Side-chain swaps in a minibinder against a sigma factor region 4 domain

The surface that the binder covers is largely helical, with exposed valine and leucine side chains lying beside a stretch rich in arginine. It belongs to an RNA polymerase sigma factor 70 region 4 type 2 domain-containing protein from Chromobacterium. All structures and outcomes here are computed, so each verdict comes from a prediction and none from an experiment.

The target sequence is: MKLDDFNVVADLIGMKKRSREAVWLMEVEGMTGYFAAQQMDISESTVSRAHARFRRALTQLNTLSGHLPLR

The 93-residue starting binder is: ESAVKRARRILRENGASKLLEEYEEEEEEEEEEEYESYIPYFSEEEERRAYRRVARIVKKAGLKVSPLEFNLMVFLYSNALARRRYRRARRRQ

In silico complex, binder last:
């Protein structure tokens, strides 16, 4: 996933700094939520909720009109 | 001006500001836990209503928007409709 596409979704749903970076690490670097949470010094449950919010927004945005999906 | 920021501004300037009022963004993640953490999926009907409204706004205002900006406006409006539905359902419980 390109950084610009990630930032569009993250900005769209108002992601906070630490959870945004944790979700970025999971999506791009393949890091587990456990390690991403440790690296950003936030709880794994916070990262899990943020990741779920991100994936939901990405899915919903991608289904609109169906023409240029973000990965 | 980012595409997301422009999409929000256009909607606010064209009669959607009250509908787009979001819960306050938390600067601390702890506040988010007390905030409604669940964002409901918007329905096909909500998406269709949002699409028609956004298309009308763009046409009447003579705005030039990218396909991405258009989809972002539709998303924001659809999500706001879904949030309103969710809040109304919660109050009935």
């Amino acid at each position: 996933m390109k950084l610009d596409d990630f930032n569009v979704v993250a900005d769209l749903i108002g992601m906070k700094k630490r959870s945004r970076e944790a979700v970025w690490l999971m999506e791009v670097e393949g890091m587990t939520g456990y390690f991403a949470a440790q690296q950003m010094d936030i709880s794994e449950s916070t990262v899990s909720r943020a990741h779920a919010r991100f994936r939901r927004a990405l899915t919903q945005l991608n289904t609109l009109s169906g023409h240029l999906p973000l990965r | 001006e980012s595409a997301v920021k422009r999409a929000r501004r256009i909607l606010r300037e064209n009669g959607a500001s009250k509908l787009l009022e979001e819960y306050e963004e938390e600067e601390e993640e702890e506040e988010e836990e007390e905030y409604e953490s669940y964002i409901p999926y918007f329905s096909e009907e909500e998406e269709r209503r949002a699409y028609r409204r956004v298309a009308r706004i763009v046409k009447k205002a003579g705005l030039k928007v990218s396909p991405l900006e258009f989809n972002l406006m539709v998303f924001l409006y659809s999500n706001a409709l879904a949030r309103r539905r969710y809040r109304r359902a919660r109050r009935r419980q």

At the outset, the binder's first and fourth helices cover target Val8 and Leu12, and the fourth also reaches target Leu61 and Leu64. A long binder loop runs past target Arg49, Arg53, Arg56 and Gln60. Each round alters the incumbent, the best design so far.

The first round swaps isoleucine 39 to methionine, and the predicted interaction is essentially unaffected. The pose shifts, and this loop residue trades packing on target Arg53 for Arg56 and Ala57, keeping its backbone hydrogen bond to Arg56. One hydrophobic side chain apparently serves as well as the other, and the incumbent stays.

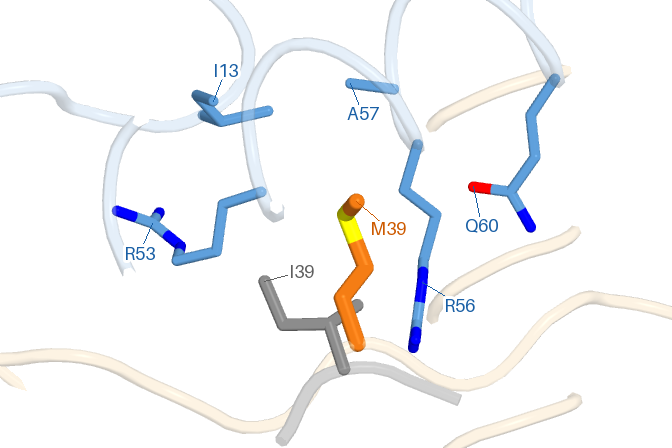
Isoleucine 39 to methionine near target Arg53, Arg56 and Ala57, with the old side chain gray, the new one orange and target residues blue. The close-ups each come from a single predicted structure, whose polar contacts are dashed; only those that persist from model to model count as bonds in the text.

Round two swaps serine 37 to glycine, tyrosine 41 to lysine and asparagine 71 to leucine. Modelled binding moves upward. On the fourth helix, Asn71 only grazes target Leu61, Leu64 and Ser65, whereas leucine packs against them and target Leu70. Matching a nonpolar side chain to this leucine-rich patch is the likeliest cause, since binder Gly37 and Lys41 make only faint contact. All three swaps carry forward.

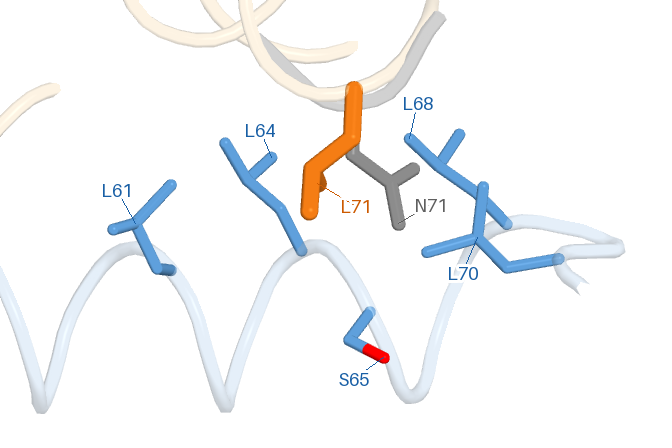
Asparagine 71 to leucine among target Leu61, Leu64, Ser65 and Leu70.

With isoleucine 39 to leucine, leucine 72 to asparagine and valine 74 to alanine, the binder is expected to bind far less tightly. Binder Asn72 loses target Val8, Ala74 loses target Leu64 and Leu68, and Leu39 retains only target Arg53. The pose shifts, and binder Val4 comes off the target. Thinner hydrophobic cover probably contributes, and the swaps are dropped.

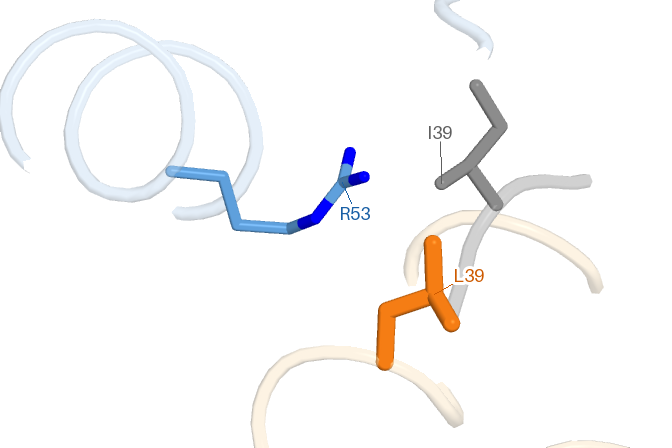
Isoleucine 39 to leucine beside target Arg53, with the old binder laid onto the new pose.

Next comes glutamate 36 to glycine, which leaves the predicted interaction about the same. The glutamate packs on target Arg49 and bonds through its backbone to Arg53, while glycine merely brushes Arg53. These loop contacts seem dispensable, but the incumbent stands.

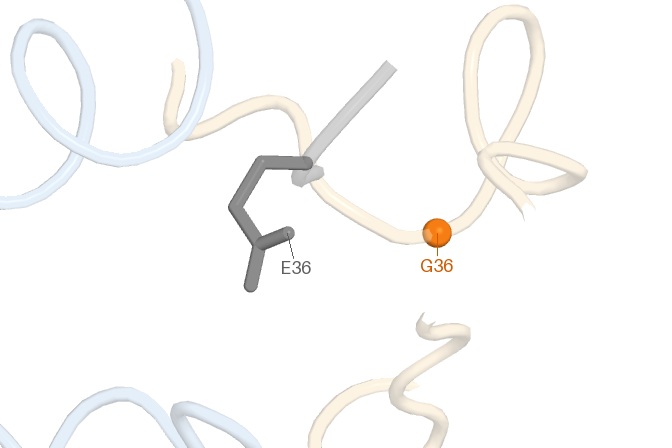
Glutamate 36 to glycine, with the old binder laid onto the new pose and no target residue near enough to draw.

Round five swaps tyrosine 35 to leucine, glycine 37 to phenylalanine and valine 74 to alanine, and modelled binding moves downward. Neither new loop residue finds a steady partner. Alanine again appears too short to reach target Leu64 and Leu68, and binder Glu47 loses its hydrogen bond to target His67. The set is discarded.

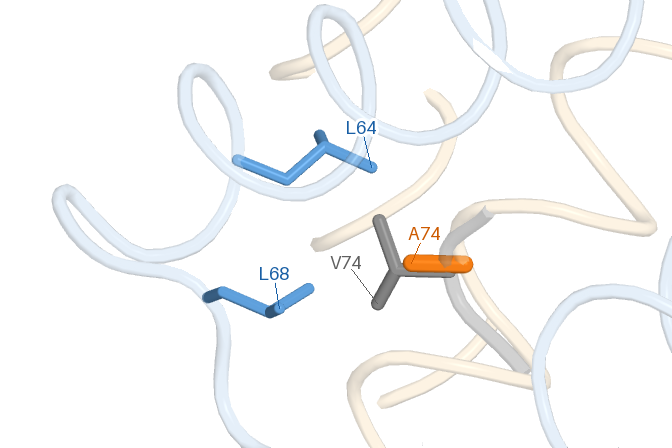
Valine 74 to alanine beside target Leu64 and Leu68.

With glutamate 27 to isoleucine, glutamate 30 to alanine and proline 40 to valine, tighter binding is expected. On the second helix, Ile27 packs against target Ile13 and Gly14, a nonpolar spot likely to suit it better than a carboxylate. Binder Ala30 meets target Arg53, and the backbone bond from position 40 moves from target Gln60 to Arg56. Binder Glu31 also gains a salt bridge to target Arg53. The swaps share the credit and enter the incumbent.

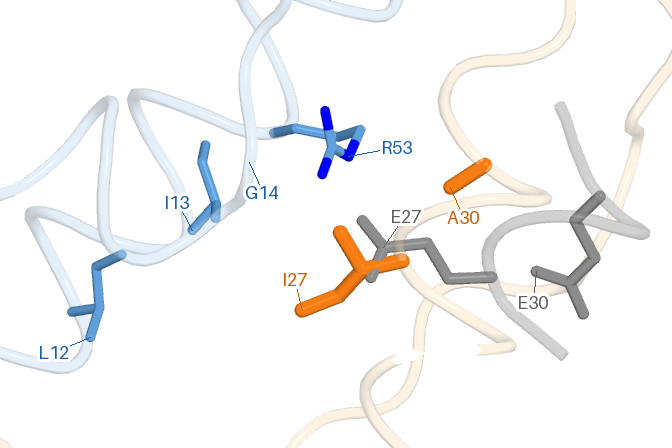
Glutamate 27 to isoleucine and glutamate 30 to alanine near target Ile13, Gly14 and Arg53.

Round seven swaps arginine 8 to lysine, glutamate 47 to tyrosine and asparagine 79 to arginine. The predicted interaction suffers. Binder Tyr47 adds packing on target Leu68, but Lys8 gives up arginine's hydrogen bonds to the backbone of target Asp11 and Leu12, and Arg79 loses asparagine's bond to target Gln60. The polar losses may outweigh the added packing, and nothing is kept.

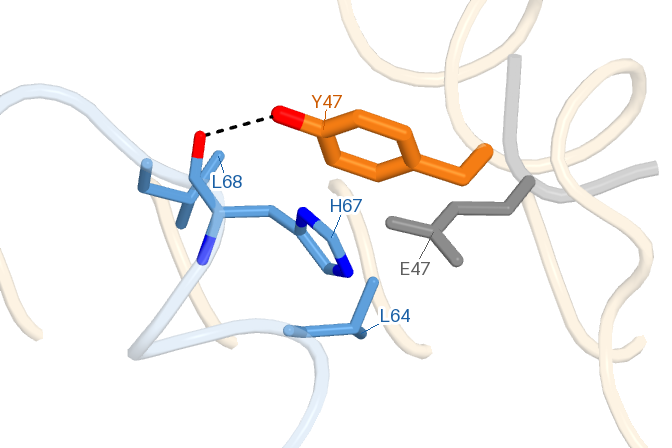
Glutamate 47 to tyrosine beside target Leu64, His67 and Leu68.

After isoleucine 27 to lysine, phenylalanine 42 to tyrosine and leucine 72 to valine, the model moves binding downward. Binder Lys27 puts a charge back beside target Ile13 and no longer packs there. The shorter Val72 misses target Val8, and binder Tyr42 and Phe75 both leave target Leu64. With nonpolar contact eroded at several sites, no single cause stands out, and the incumbent remains.

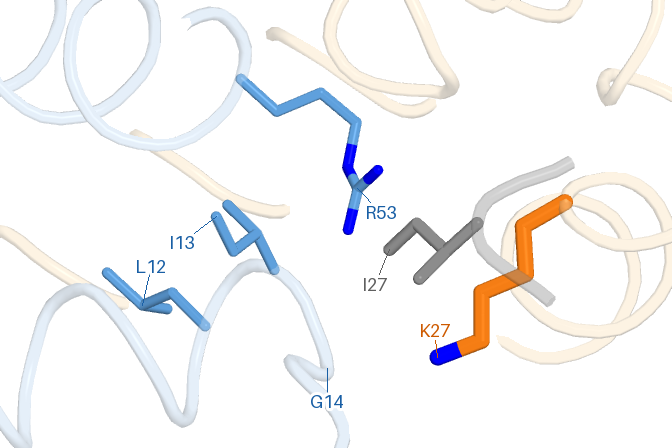
Isoleucine 27 to lysine near target Ile13 and Gly14.

With lysine 41 to arginine, leucine 72 to valine and phenylalanine 75 to tyrosine, the binder is expected to bind less tightly. Binder Tyr75 gains a hydrogen bond to target Gln60 but loses Ala57, while Arg41 stays peripheral. Binder Val72 only skims target Val8 and Leu12. The new bond seems not to repay the looser packing, so the variant is set aside.

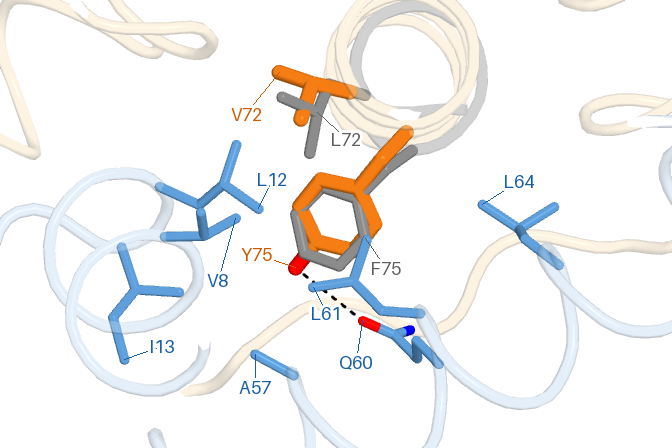
Phenylalanine 75 to tyrosine and leucine 72 to valine near target Val8, Leu12, Ala57 and Gln60.

Round ten swaps arginine 8 to methionine, tyrosine 35 to lysine and lysine 41 to glutamine, with little effect on the predicted interaction. Methionine cannot make arginine's bonds to the target backbone, but binder Gln41 now bonds to target Gln60 and binder Tyr23 to the backbone of target Leu12. Binder Lys35 just grazes target Arg49. Either the changes cancel or Arg8 matters less than round seven suggests. The incumbent is retained.

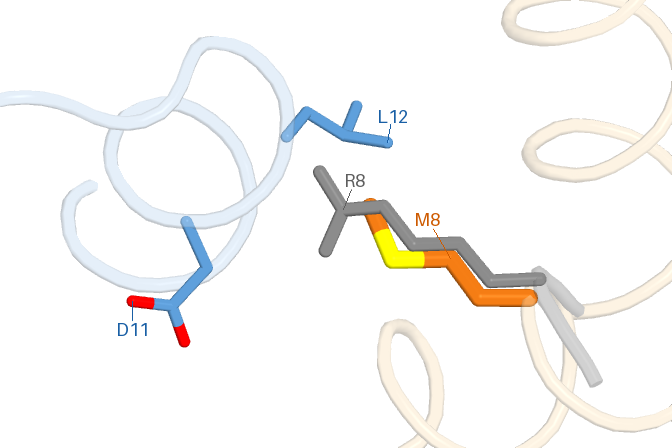
Arginine 8 to methionine beside target Asp11 and Leu12.

After phenylalanine 42 to methionine, glutamate 47 to proline and proline 67 to valine, modelled binding falls. Binder Met42 leaves target Leu64 and scarcely reaches Gln60, while Val67 remains marginal. Binder Pro47 loses the hydrogen bond to target His67, and proline may also disturb the third helix, where it sits. None is adopted.

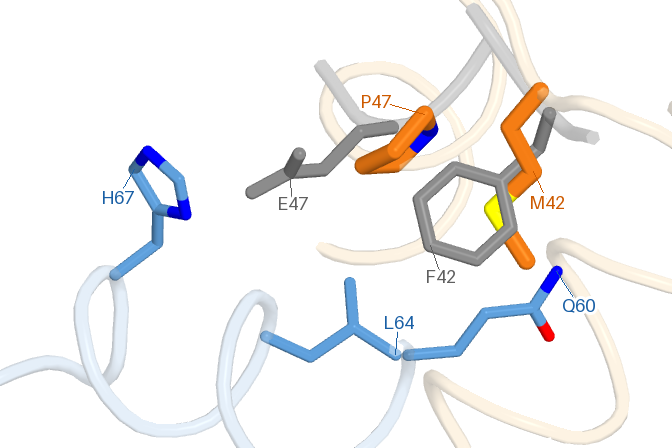
Glutamate 47 to proline and phenylalanine 42 to methionine near target Gln60, Leu64 and His67.

With tyrosine 35 to histidine alone, the binder is expected to bind about as tightly, and the incumbent holds. Neither ring touches the target steadily. Binder Ala30 loses target Arg53 and binder Glu33 loses target Thr46, which suggests that these contacts count for little.

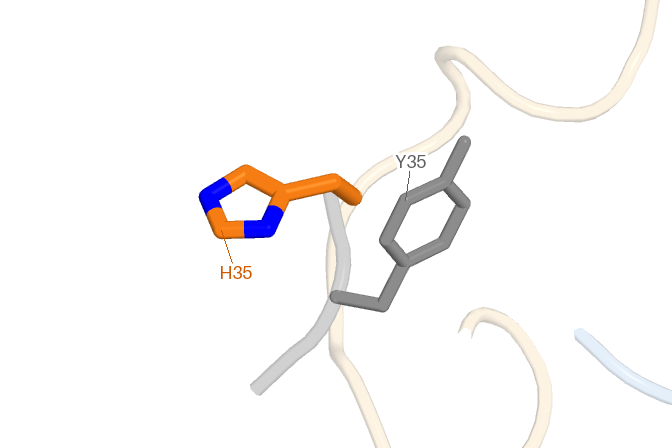
Tyrosine 35 to histidine, with no target residue close enough to draw.

Round thirteen swaps tyrosine 35 to methionine, leucine 71 to arginine and leucine 72 to phenylalanine. The predicted interaction suffers badly. Binder Phe72 keeps target Val8 and Leu12 and adds Leu61, while Met35 makes little contact. Binder Arg71 abandons target Leu61 and Ser65 for Leu68 and the backbone of His67. A charge in the leucine patch is the main suspect, although the bulkier phenylalanine cannot be cleared. All three are rejected.

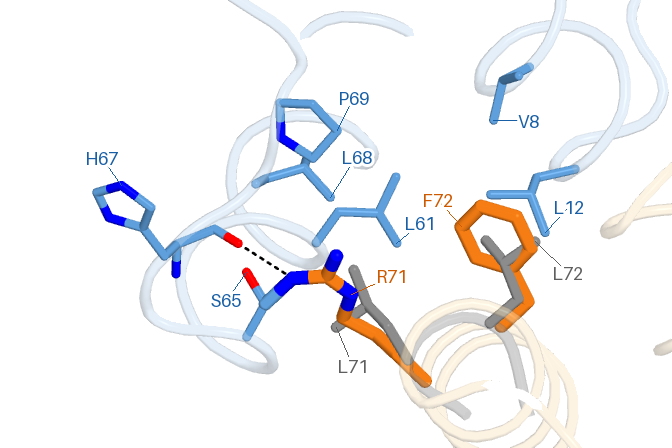
Leucine 71 to arginine and leucine 72 to phenylalanine near target Val8, Leu12, Leu61 and His67.

The next swap is lysine 41 to threonine, and modelled binding moves upward. Both side chains only brush target Arg56 and Gln60, so the contacts do not explain the gain. Removing a positive charge near the target's arginines might help, although glutamine, in a mixed round, brought no net benefit. Threonine joins the incumbent.

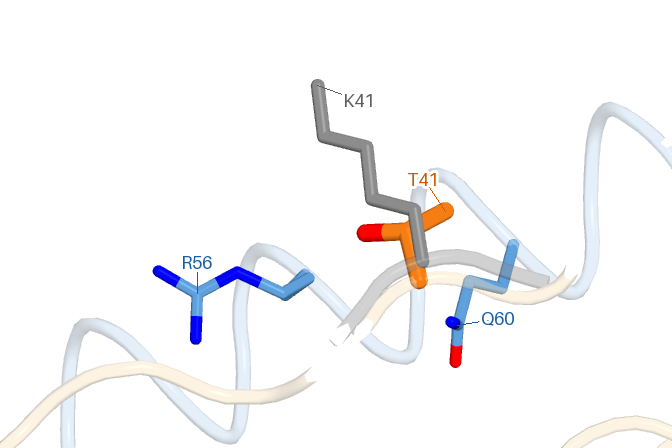
Lysine 41 to threonine near target Arg56 and Gln60.

With tyrosine 23 to methionine, tyrosine 51 to asparagine and valine 74 to isoleucine, much weaker binding is expected. Binder Ile74 preserves valine's contacts, and Met23 loses only a light touch on target Leu12 and Ile13. The clearest loss is on the third helix, where the Tyr51 ring covers target Leu68 and Pro69 and the small, polar asparagine hardly reaches Leu68. Binder Asn79 also loses its bond to target Gln60. The incumbent is unchanged.

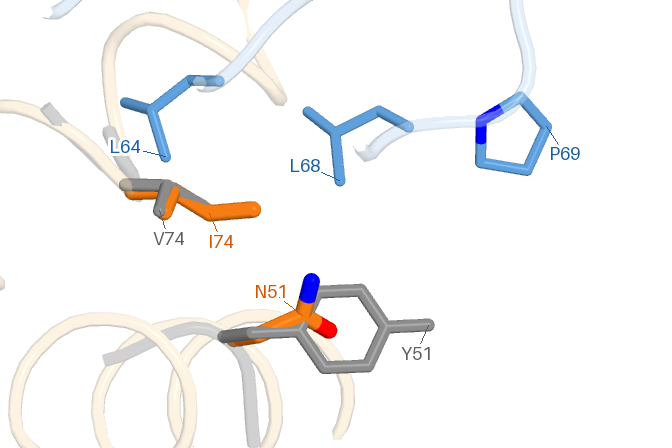
Valine 74 to isoleucine and tyrosine 51 to asparagine near target Leu64, Leu68 and Pro69.

Round sixteen swaps arginine 8 to lysine, tyrosine 51 to leucine and leucine 72 to lysine. The predicted interaction suffers severely. Binder Lys8 again lacks the backbone bonds, and Leu51 holds target Leu68 but not Pro69. Binder Lys72 loses target Val8 and brings a charge against Leu12, which is plausibly costly on so nonpolar a surface. The swaps go no further.

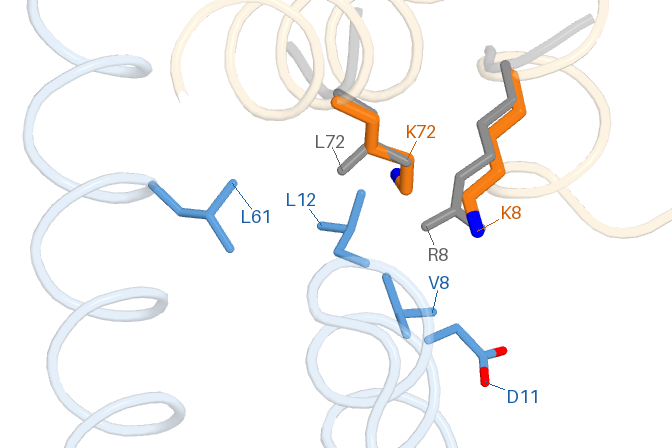
Leucine 72 to lysine and arginine 8 to lysine near target Val8, Asp11 and Leu12.

After isoleucine 27 to leucine, isoleucine 39 to leucine and phenylalanine 42 to proline, modelled binding rises. Binder Leu27 keeps target Ile13, Leu39 moves from target Arg56 to Ala52 and Arg53, and Pro42 keeps target Gln60 while releasing Leu64. New backbone hydrogen bonds link binder Glu28 and Glu31 to target Lys16, and binder Tyr35 to target Arg49, so the loop may be settling more favorably. This also points to the fourth-helix swaps, more than Leu39, as the trouble in round three. All three carry forward.

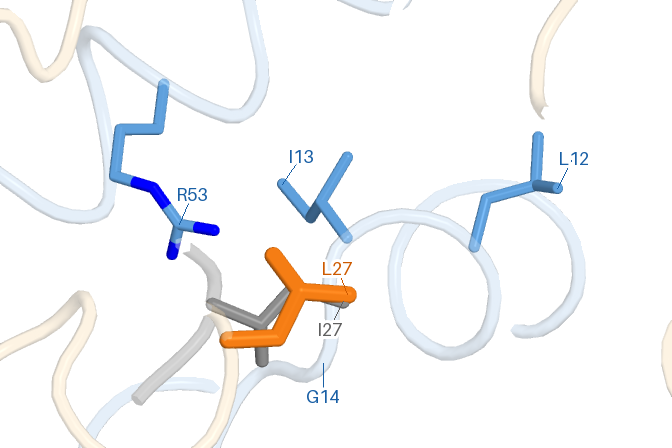
Isoleucine 27 to leucine near target Leu12, Ile13 and Gly14.

With arginine 8 to lysine, threonine 41 to leucine and leucine 72 to arginine, the binder is expected to bind far less tightly. It adopts a different pose, in which binder Lys8 has no steady contact, Leu41 lies on target Arg49, and Arg72 keeps target Leu12 but loses Val8. A charge at position 72 is again a likely cause, and the incumbent stays.

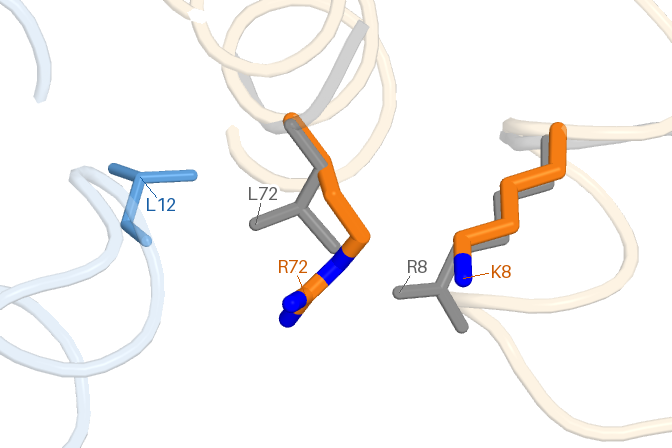
Leucine 72 to arginine and arginine 8 to lysine near target Leu12, with the old binder laid onto the new pose.

The best design overall comes from round seventeen. It is predicted to bind far better than the start, through a confidently modelled interface, and differs from it at Leu27, Ala30, Gly37, Leu39, Val40, Thr41, Pro42 and Leu71.

Its sequence is: ESAVKRARRILRENGASKLLEEYEEELEEAEEEEYEGYLVTPSEEEERRAYRRVARIVKKAGLKVSPLEFLLMVFLYSNALARRRYRRARRRQ

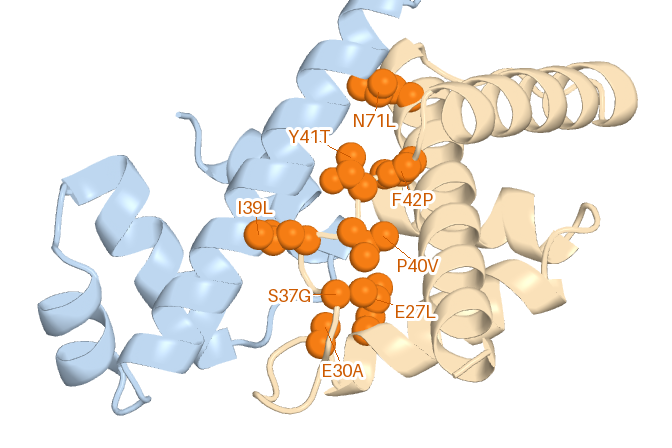
The final complex, with the target pale blue, the binder pale orange and side chains that differ from the start as orange spheres.

The predictions favor, above all, close nonpolar cover of target Val8, Leu12, Leu61, Leu64 and Leu68. The binder's fourth helix supplies most of it, with leucine at 71 and 72, valine at 74, and Phe75 spanning target Leu12 to Leu64, supported by binder Val4 and Leu76. An aromatic ring at binder position 51 suits target Leu68, and a branched hydrophobic residue at 27 suits target Ile13. Around this core, binder Arg8 bonds to the backbone of target Asp11, and binder Glu47, Ser78 and Asn79 bond to target Gln60. The loop tolerates more variety, with threonine preferred to lysine at 41 and acidic residues meeting target Lys16 and Ser45.

The predictions disfavor designs that place a charge at binder positions 71 or 72, put lysine at 8 or 27, shorten 72 or 74, or remove the ring at 51. Every replacement of Leu72 accompanies weaker predicted binding. Because these swaps all come in combination, each preference is an inference, but together they suggest that added hydrogen bonds do not make up for disturbing the hydrophobic core.